The target was Mediator of RNA polymerase II transcription subunit 26 from Strongyloidea, possibly a single domain of it.

Target sequence: MPSCEDEVLSIGRKLDKIIDGSKSGENAADLLEVLSKLPITIDILTKTRIGMTINDLRKKTSDEKLAKKAKGLIKEWKNLVDKREDKKEKVGRFSVQMSVKISELSKLFKFFVASLRSYI

Starting binder sequence: SELSEILQALNAMRAILRRNGIDTSEMREARRRAREAVRSGSPEAPRAALAYGMEVDRKAGPLFAITDDTYESYEEDEEALEELARELRRQ

Here is the predicted structure of the unmutated complex.
């Protein structure tokens, strides 16, 4: 029985071929619909890299409806991450949104890359 | 040292990931090797730091994709990381 992770990986490969092959999103909307019904978790997002694939699709497609659907999925997943953060800090304090922590993580990653390049 | 500052940045990123419930167990060995190499002054320390950074990238990159303002910056940084990997392989 295929796991949710396996299903997400399969959809990602199909979408990558659509992106790479310059084909319009004839089947892409159906793939996004299936993806929207899967029980996506943060663990699945980090293991499958599906968020990167969906962002690539959103940026490359000329189909405005498909781009809107892709953006909606990304927003839904961001909300899942933010809600998890709120749940963890429910006991005492307002949580900091995960998007703020991701921004800090991005700055640290940039510092790491730049510093290592300079060192070498 | 500069490598010590690089290691501190990697450890800060790992801490952010861990505090937010993201599994960091897969980077434990890379972290251990980088810390020992930097502490001992090993000539392998830059390569060990890179390996640790690549493990952090595996976990953090997908999260950058769900935040529009970080994804473009990440694409540039990922390309730079790949170039560093090629350069250190040539040694």
């Amino acid at each position: 029985m295929p796991s949710c992770e396996d299903e997400v990986l399969s959809i990602g490969r199909k979408l990558d071929k659509i992106i790479d092959g310059s084909k319009s999103g004839e089947n892409a909307a159906d793939l996004l619909e299936v993806l929207s019904k899967l029980p996506i978790t943060i663990d699945i997002l980090t293991k499958t890299r599906i968020g990167m694939t969906i962002n690539d699709l959103r940026k490359k497609t000329s189909d405005e409806k498909l781009a809107k659907k892709a953006k909606g999925l990304i927003k839904e997943w961001k909300n899942l991450v933010d809600k998890r953060e709120d749940k963890k800090e429910k006991v005492g304090r307002f949580s900091v949104q995960m998007s703020v922590k991701i921004s800090e993580l991005s700055k640290l990653f940039k510092f790491f890359v730049a510093s290592l390049r300079s060192y070498i | 040292s500069e490598l010590s500052e690089i290691l501190q940045a990697l450890n800060a990123m790992r801490a952010i990931l861990r505090r937010n419930g993201i599994d960091t167990s897969e980077m434990r060995e890379a972290r251990r090797r980088a810390r020992e190499a930097v502490r001992s002054g090993s000539p392998e320390a830059p390569r060990a730091a890179l390996a640790y950074g690549m493990e952090v990238d595996r976990k953090a990159g997908p999260l950058f994709a769900i935040t529009d303002d970080t994804y473009e910056s990440y694409e540039e940084d990922e390309e730079a990381l790949e170039e560093l990997a090629r350069e250190l392989r040539r040694q």

Nothing was tested at the bench, and all structures and effects on binding described here are computed predictions.

## Mutant 1: position 72

The mutation Glu72→Asp, in helix 4 of the binder, left predicted affinity essentially unchanged. Glutamate had made no stable contact with the target, whereas the shorter aspartate formed a salt bridge with target Lys59. Exposed ion pairs often gain little over contact with water, which may explain the neutral result. The starting design remained the template, the best design so far.

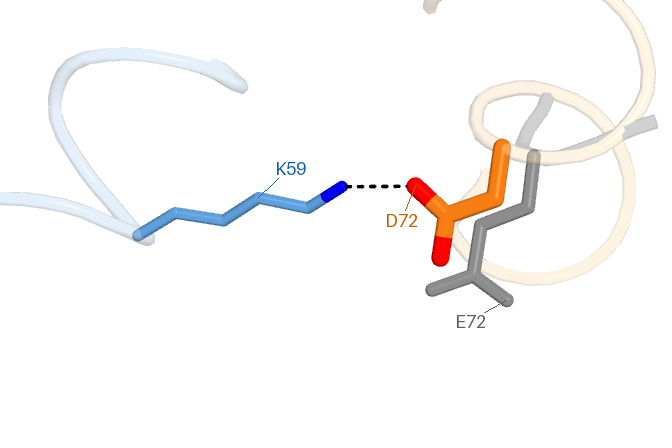
Glu72→Asp beside target Lys59, with the old side chain in gray, the new one in orange and the target in blue. Here and below, any dashes link polar atoms that lie close in one sampled model; the text follows the consensus of the predictions, so the two can differ.

## Mutant 2: position 13

Met13→Phe was computed to be strongly unfavorable and was discarded. In the template, this helix 1 methionine lay against target Leu105, Leu108 and Phe109, but the mutant could not be placed reliably on the target. A flexible chain may fit among these hydrophobic groups where a rigid ring cannot.

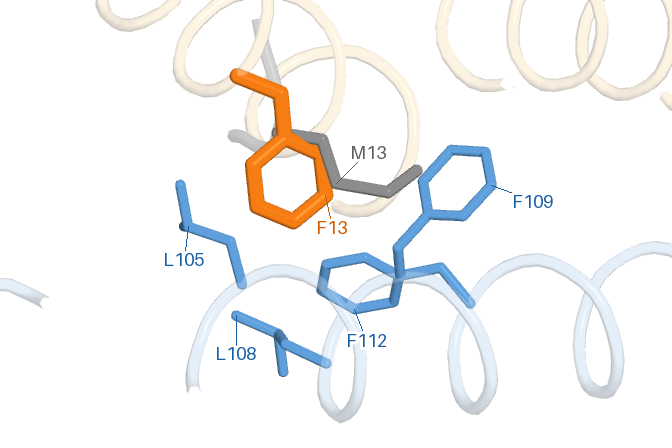
Met13→Phe with target Leu105, Leu108, Phe109 and Phe112.

## Mutant 3: position 9

Predicted affinity hardly moved with Ala9→Val, and the template was retained. Alanine in helix 1 touched target Phe111, and valine additionally reached Leu108 and Phe112. However, binder Ala12 lost contact with target Leu108, and binder Ile66 and Thr70 with target Ile102, so gains and losses may have cancelled.

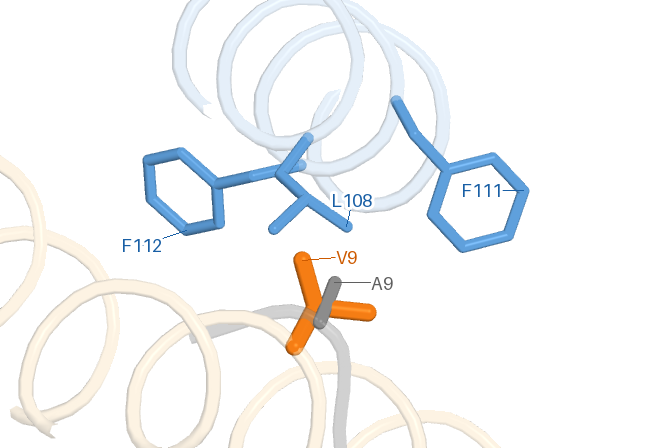
Ala9→Val with target Leu108, Phe111 and Phe112.

## Mutant 4: positions 61, 67 and 77

Together, Gly61→Glu, Thr67→Ile and Asp77→Tyr increased predicted affinity, and this mutant became the template. In helix 3, glycine had only grazed target Met52, whereas glutamate rested against it and formed a salt bridge with target Arg49. Isoleucine turned threonine's marginal contact with target Ile102 into packing against Ile102 and Ser103. In helix 4, tyrosine gave up aspartate's salt bridge to target Lys110 but stayed against Phe109, a natural partner for an aromatic ring. Charge pairing and greater hydrophobic burial were both plausible contributors, but this mutant could not separate them.

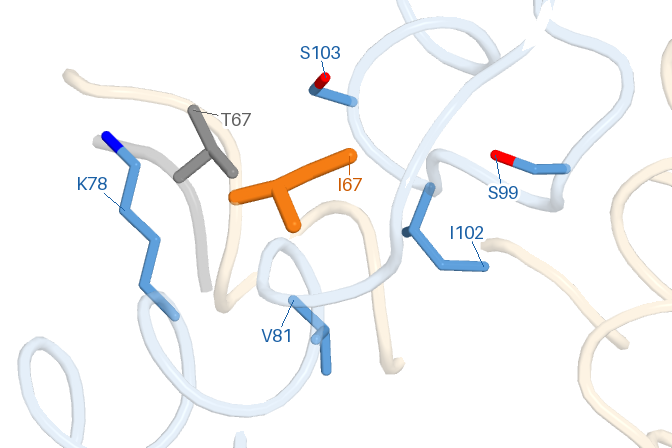
Thr67→Ile with target Lys78, Val81, Ser99, Ile102 and Ser103.

## Mutant 5: position 12

Ala12→Arg was computed to be favorable and was carried forward. Both residues contacted target Leu108 from helix 1, but arginine's long aliphatic stem may have covered it more fully while leaving the charge in solvent. Elsewhere, binder Ile16 gained contact with target Val100, and binder Ile22 and Leu63 with target Thr46, so part of the benefit may have been indirect.

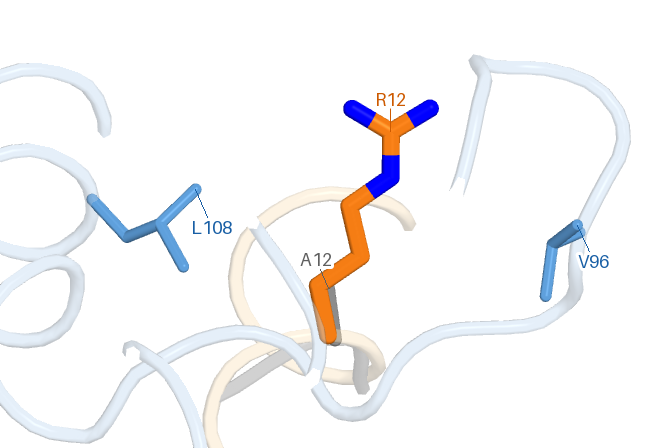
Ala12→Arg with target Val96 and Leu108.

## Mutant 6: positions 57, 58 and 72

Predicted affinity increased with Asp57→Phe, Arg58→Ala and Glu72→Asp, and all were kept in the new template. In helix 3, phenylalanine replaced a carboxylate against target Phe109, presumably a better match for that ring. Position 58 only brushed target Arg49 before and after, although alanine removed a nearby like charge. Position 72 exchanged a backbone hydrogen bond to target Lys59 for a salt bridge, a mutation that had been neutral alone in the starting design. Hydrogen bonds also appeared from binder Ile67, Asp68 and Tyr71 to target Lys78, Ser106 and Asn55, respectively.

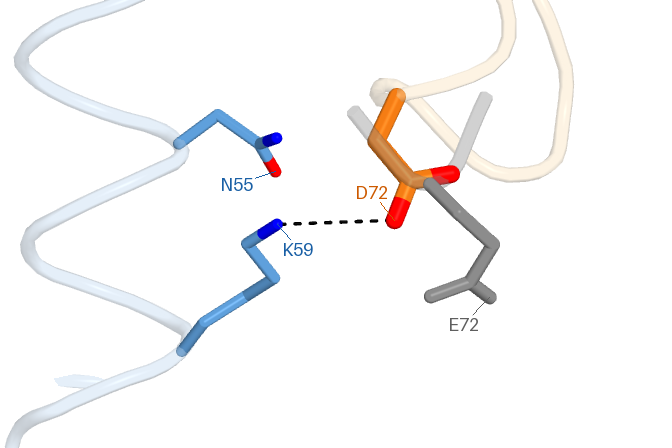
Glu72→Asp with target Asn55 and Lys59.

## Mutant 7: positions 5, 13 and 16

The helix 1 mutations Glu5→Ala, Met13→Tyr and Ile16→Val sharply decreased predicted affinity and were dropped. No dependable binding mode emerged. Glu5 had scarcely reached target Phe111, but Met13 had covered target Leu105, Leu108 and Phe109, and Ile16 target Val100, Ile102 and Leu105. The ring at position 13 was a likely cause, given Met13→Phe, though shortening Ile16 may also have mattered.

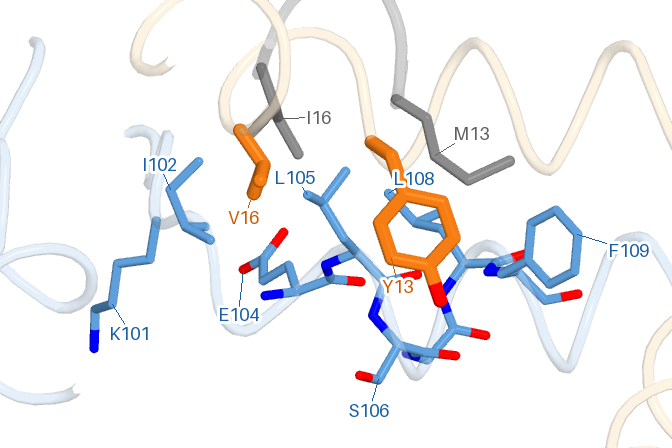
Met13→Tyr and Ile16→Val overlaid on the template's pose, near target Ile102, Leu105, Leu108 and Phe109.

## Mutant 8: position 57

Phe57→Leu was computed to be highly unfavorable, so phenylalanine stayed. Leucine still met target Phe109, while the backbone hydrogen bond between binder Ile67 and target Lys78 disappeared and binder Tyr77 gained one to target Ser106. A broad aromatic face may suit Phe109 better than a branched aliphatic group, but the contacts did not account for so large an effect.

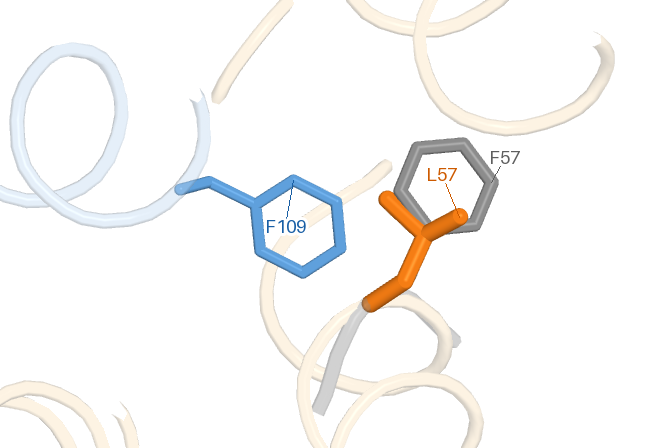
Phe57→Leu with target Phe109.

## Mutant 9: positions 10, 22 and 68

With Leu10→Pro, Ile22→Val and Asp68→Glu, predicted affinity decreased and the template stood. Proline maintained leucine's contact with target Phe112 but, lacking an amide hydrogen, may have strained helix 1. In the loop after that helix, valine retained target Thr46 but no longer reached Ile42. Glutamate preserved aspartate's hydrogen bond to target Ser106, although its loop neighbor Asp69 lost a salt bridge to target Lys78. Any of these changes could have contributed.

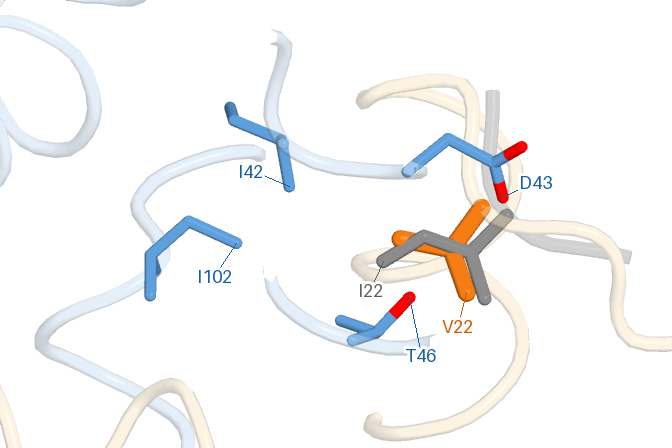
Ile22→Val with target Ile42, Asp43, Thr46 and Ile102.

## Mutant 10: positions 5, 61 and 81

The combination of Glu5→Pro, Glu61→Pro and Leu81→Thr was computed to be very unfavorable and was rejected. Pro5 made closer contact with target Phe111 than glutamate had. Pro61 stayed against target Met52 but forfeited the salt bridge to Arg49, and in helix 4 the smaller, polar Thr81 lost leucine's contact with target Phe109. These losses, and two new prolines in helices, probably outweighed the gain.

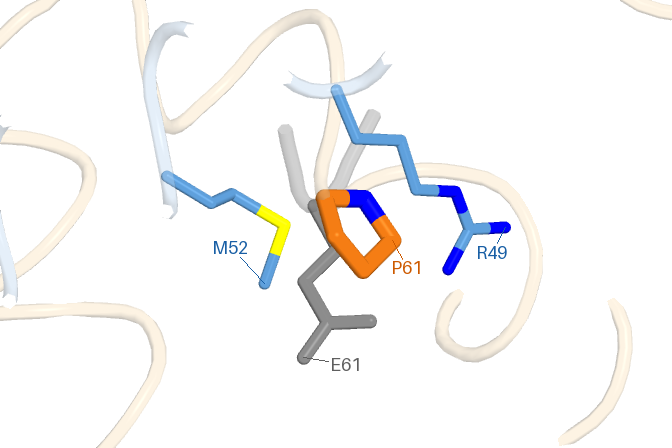
Glu61→Pro with target Arg49 and Met52.

## Mutant 11: position 66

Predicted affinity fell steeply with Ile66→Leu, which was not adopted. From helix 3, isoleucine nestled among target Leu45, Gly51, Trp77 and Lys78. Leucine kept only Leu45 and Trp77, and the backbone hydrogen bond between binder Ile67 and target Lys78 was lost. Because these side chains are isomers, the pocket appeared to select for shape, perhaps for branching close to the backbone.

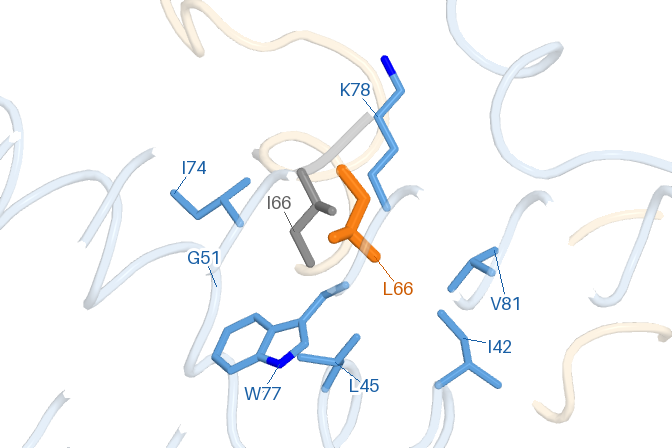
Ile66→Leu with target Leu45, Gly51, Trp77 and Lys78.

## Mutant 12: positions 21, 71 and 77

Gly21→Lys, Tyr71→Trp and Tyr77→Gln were jointly computed to be unfavorable, and none was retained. Glycine had marginally touched target Asp43, but lysine found no lasting partner despite its complementary charge. In another loop, tryptophan lay against target Asn55 and Lys59, giving up tyrosine's backbone hydrogen bond to Asn55 and its contact with Ile74. Gln77 kept target Phe109 but lost Lys110, which tyrosine had reached in this template. Hydrogen bonds from binder Asn20 and Ile67 also vanished, suggesting that the cost was spread out.

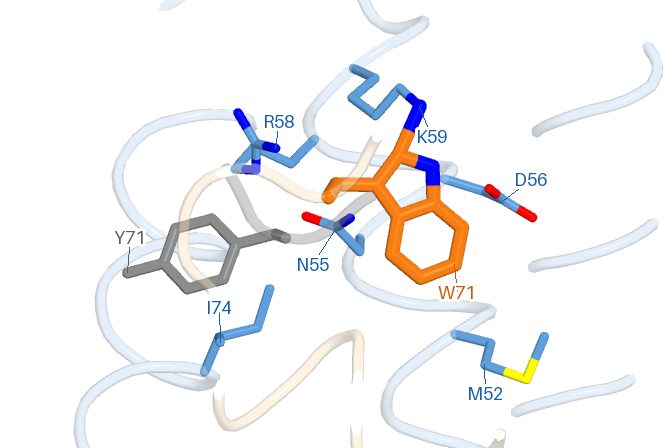
Tyr71→Trp with target Asn55, Lys59 and Ile74.

## Mutant 13: positions 6, 17 and 61

A large decrease in predicted affinity followed Ile6→Phe, Leu17→Trp and Glu61→Gln, and the template was kept. The mutant's position on the target was uncertain. In helix 1, Ile6 had fitted against target Phe112, Ser115 and Leu116, and Leu17 against target Leu105, so larger rings may have crowded this face. Glutamine also removed the charge that had paired with target Arg49.

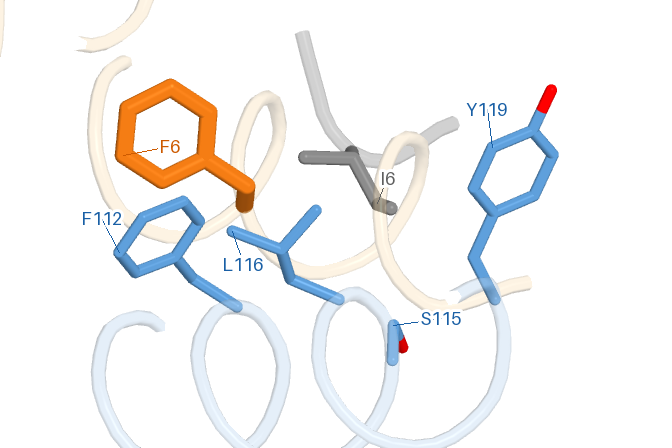
Ile6→Phe superimposed on the template's pose, with target Phe112, Ser115, Leu116 and Tyr119.

## Mutant 14: positions 20, 61 and 62

Asn20→His, Glu61→Arg and Pro62→Val were computed to be strongly unfavorable together and were set aside. In helix 1, histidine preserved asparagine's hydrogen bond to the backbone of target Val100 and its contact with Ile102, but lost Ile42. Val62 added target Met52 to proline's contacts with Thr46 and Arg49. Arg61 still touched Met52 but replaced the salt bridge to Arg49 with a like charge. Losing that bridge was a plausible cause, although position 61 was never mutated alone.

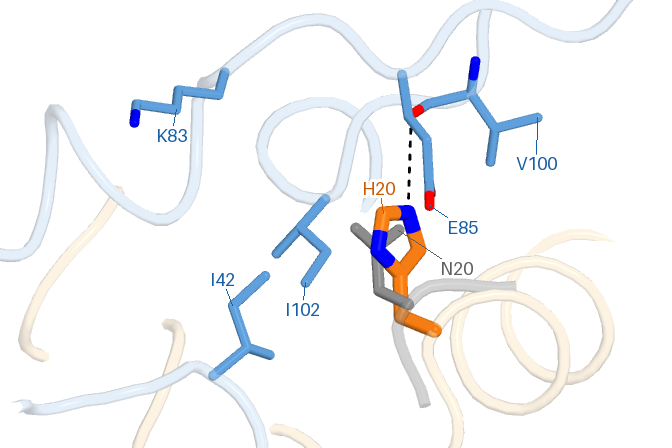
Asn20→His with target Ile42, Val100 and Ile102.

## Mutant 15: position 66

Ile66→Met greatly decreased predicted affinity, and isoleucine was retained. Like leucine, methionine contacted target Leu45 and Trp77 but not Gly51 or Lys78, and binder Ile67 again lost its backbone hydrogen bond. Binder Ala65 also left target Met52. Flexibility apparently could not substitute for isoleucine's shape, which may have held this stretch of backbone against the target.

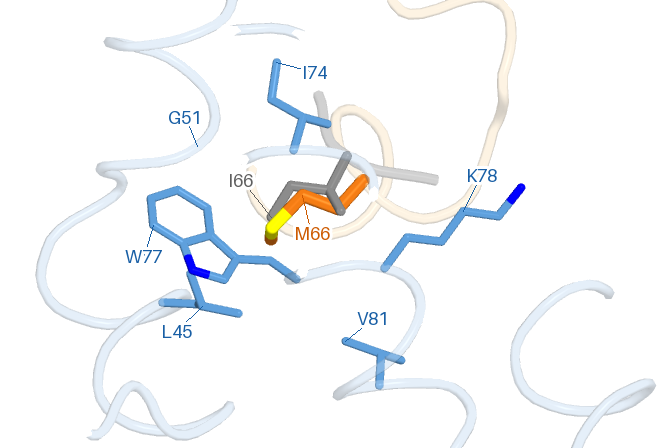
Ile66→Met with target Leu45, Gly51, Trp77 and Lys78.

## Mutant 16: positions 6, 9 and 16

For Ile6→Val, Ala9→Lys and Ile16→Phe, the computed effect was severely unfavorable, leaving the template unchanged. No credible complex was obtained. Valine shortened the side chain facing target Phe112, Ser115 and Leu116, lysine brought a charge beside target Phe111, and phenylalanine added bulk against target Val100, Ile102 and Leu105. Each could have disturbed the hydrophobic face of helix 1.

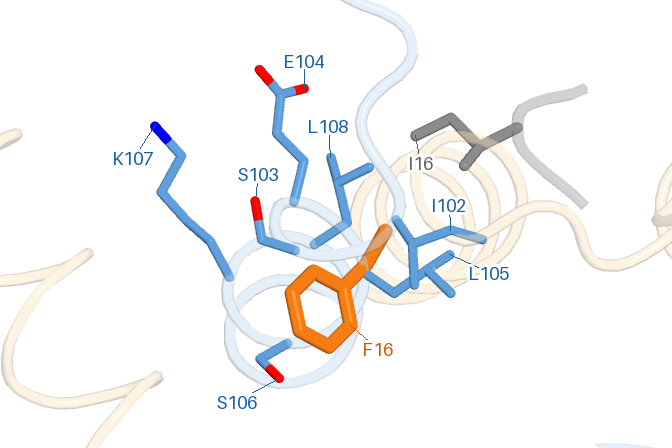
Ile16→Phe laid onto the template's pose, near target Ile102, Leu105 and Leu108.

## Mutant 17: position 77

Predicted affinity dropped sharply with the reversion Tyr77→Asp, so tyrosine remained. Tyrosine had lain against target Phe109 and Lys110, whereas the mutant had no well-defined placement. Aspartate had paired with Lys110 in the starting design, so its cost seemed to depend on context. With Phe57 now also against target Phe109, the site may have come to favor a ring over a charge.

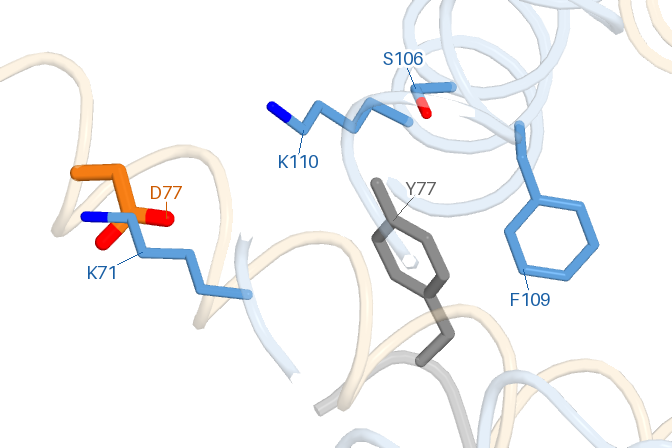
Tyr77→Asp overlaid on the template's pose, with target Ser106, Phe109 and Lys110.

## The final design and the target's preferences

The best design was mutant 6, which carried Ala12→Arg, Asp57→Phe, Arg58→Ala, Gly61→Glu, Thr67→Ile, Glu72→Asp and Asp77→Tyr. Its predicted affinity was far higher than that of the starting design, and its interface was modelled with confidence.

Final binder sequence: SELSEILQALNRMRAILRRNGIDTSEMREARRRAREAVRSGSPEAPRAALAYGMEVFAKAEPLFAIIDDTYDSYEEYEEALEELARELRRQ

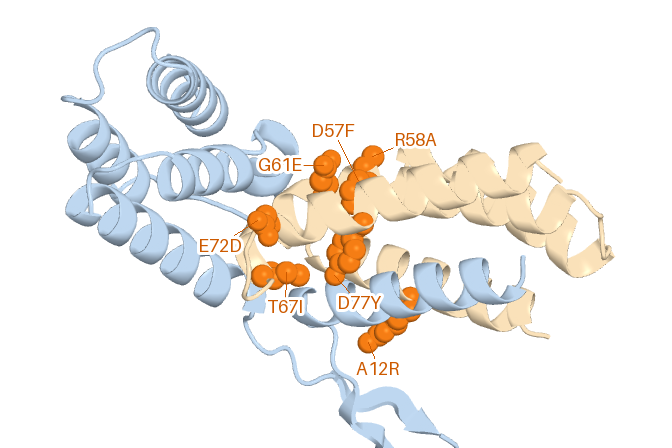
The final complex, with the target in pale blue, the binder in pale orange and side chains that differ from the start as orange spheres.

The predictions favored close coverage of the target's hydrophobic helix from Ile102 to Leu116. Binder Ile6, Leu10, Met13, Ile16 and Leu17 supplied aliphatic side chains, Arg12 improved on alanine beside target Leu108, and aromatic Phe57 and Tyr77 were preferred against target Phe109. The pocket formed by target Leu45, Gly51, Trp77 and Lys78 favored isoleucine at binder position 66 over leucine or methionine. With less direct evidence, the predictions supported binder Ile67 against target Ile102 and an acidic residue at position 61 facing target Arg49, whereas a salt bridge to target Lys59 added little alone.

The clearest changes to avoid were a ring at binder position 13, loss of the rings at 57 or 77, and reshaping of Ile66. Prolines newly placed in helices and bulkier rings elsewhere on helix 1 also fared poorly in the predictions, although only in combination with other mutations.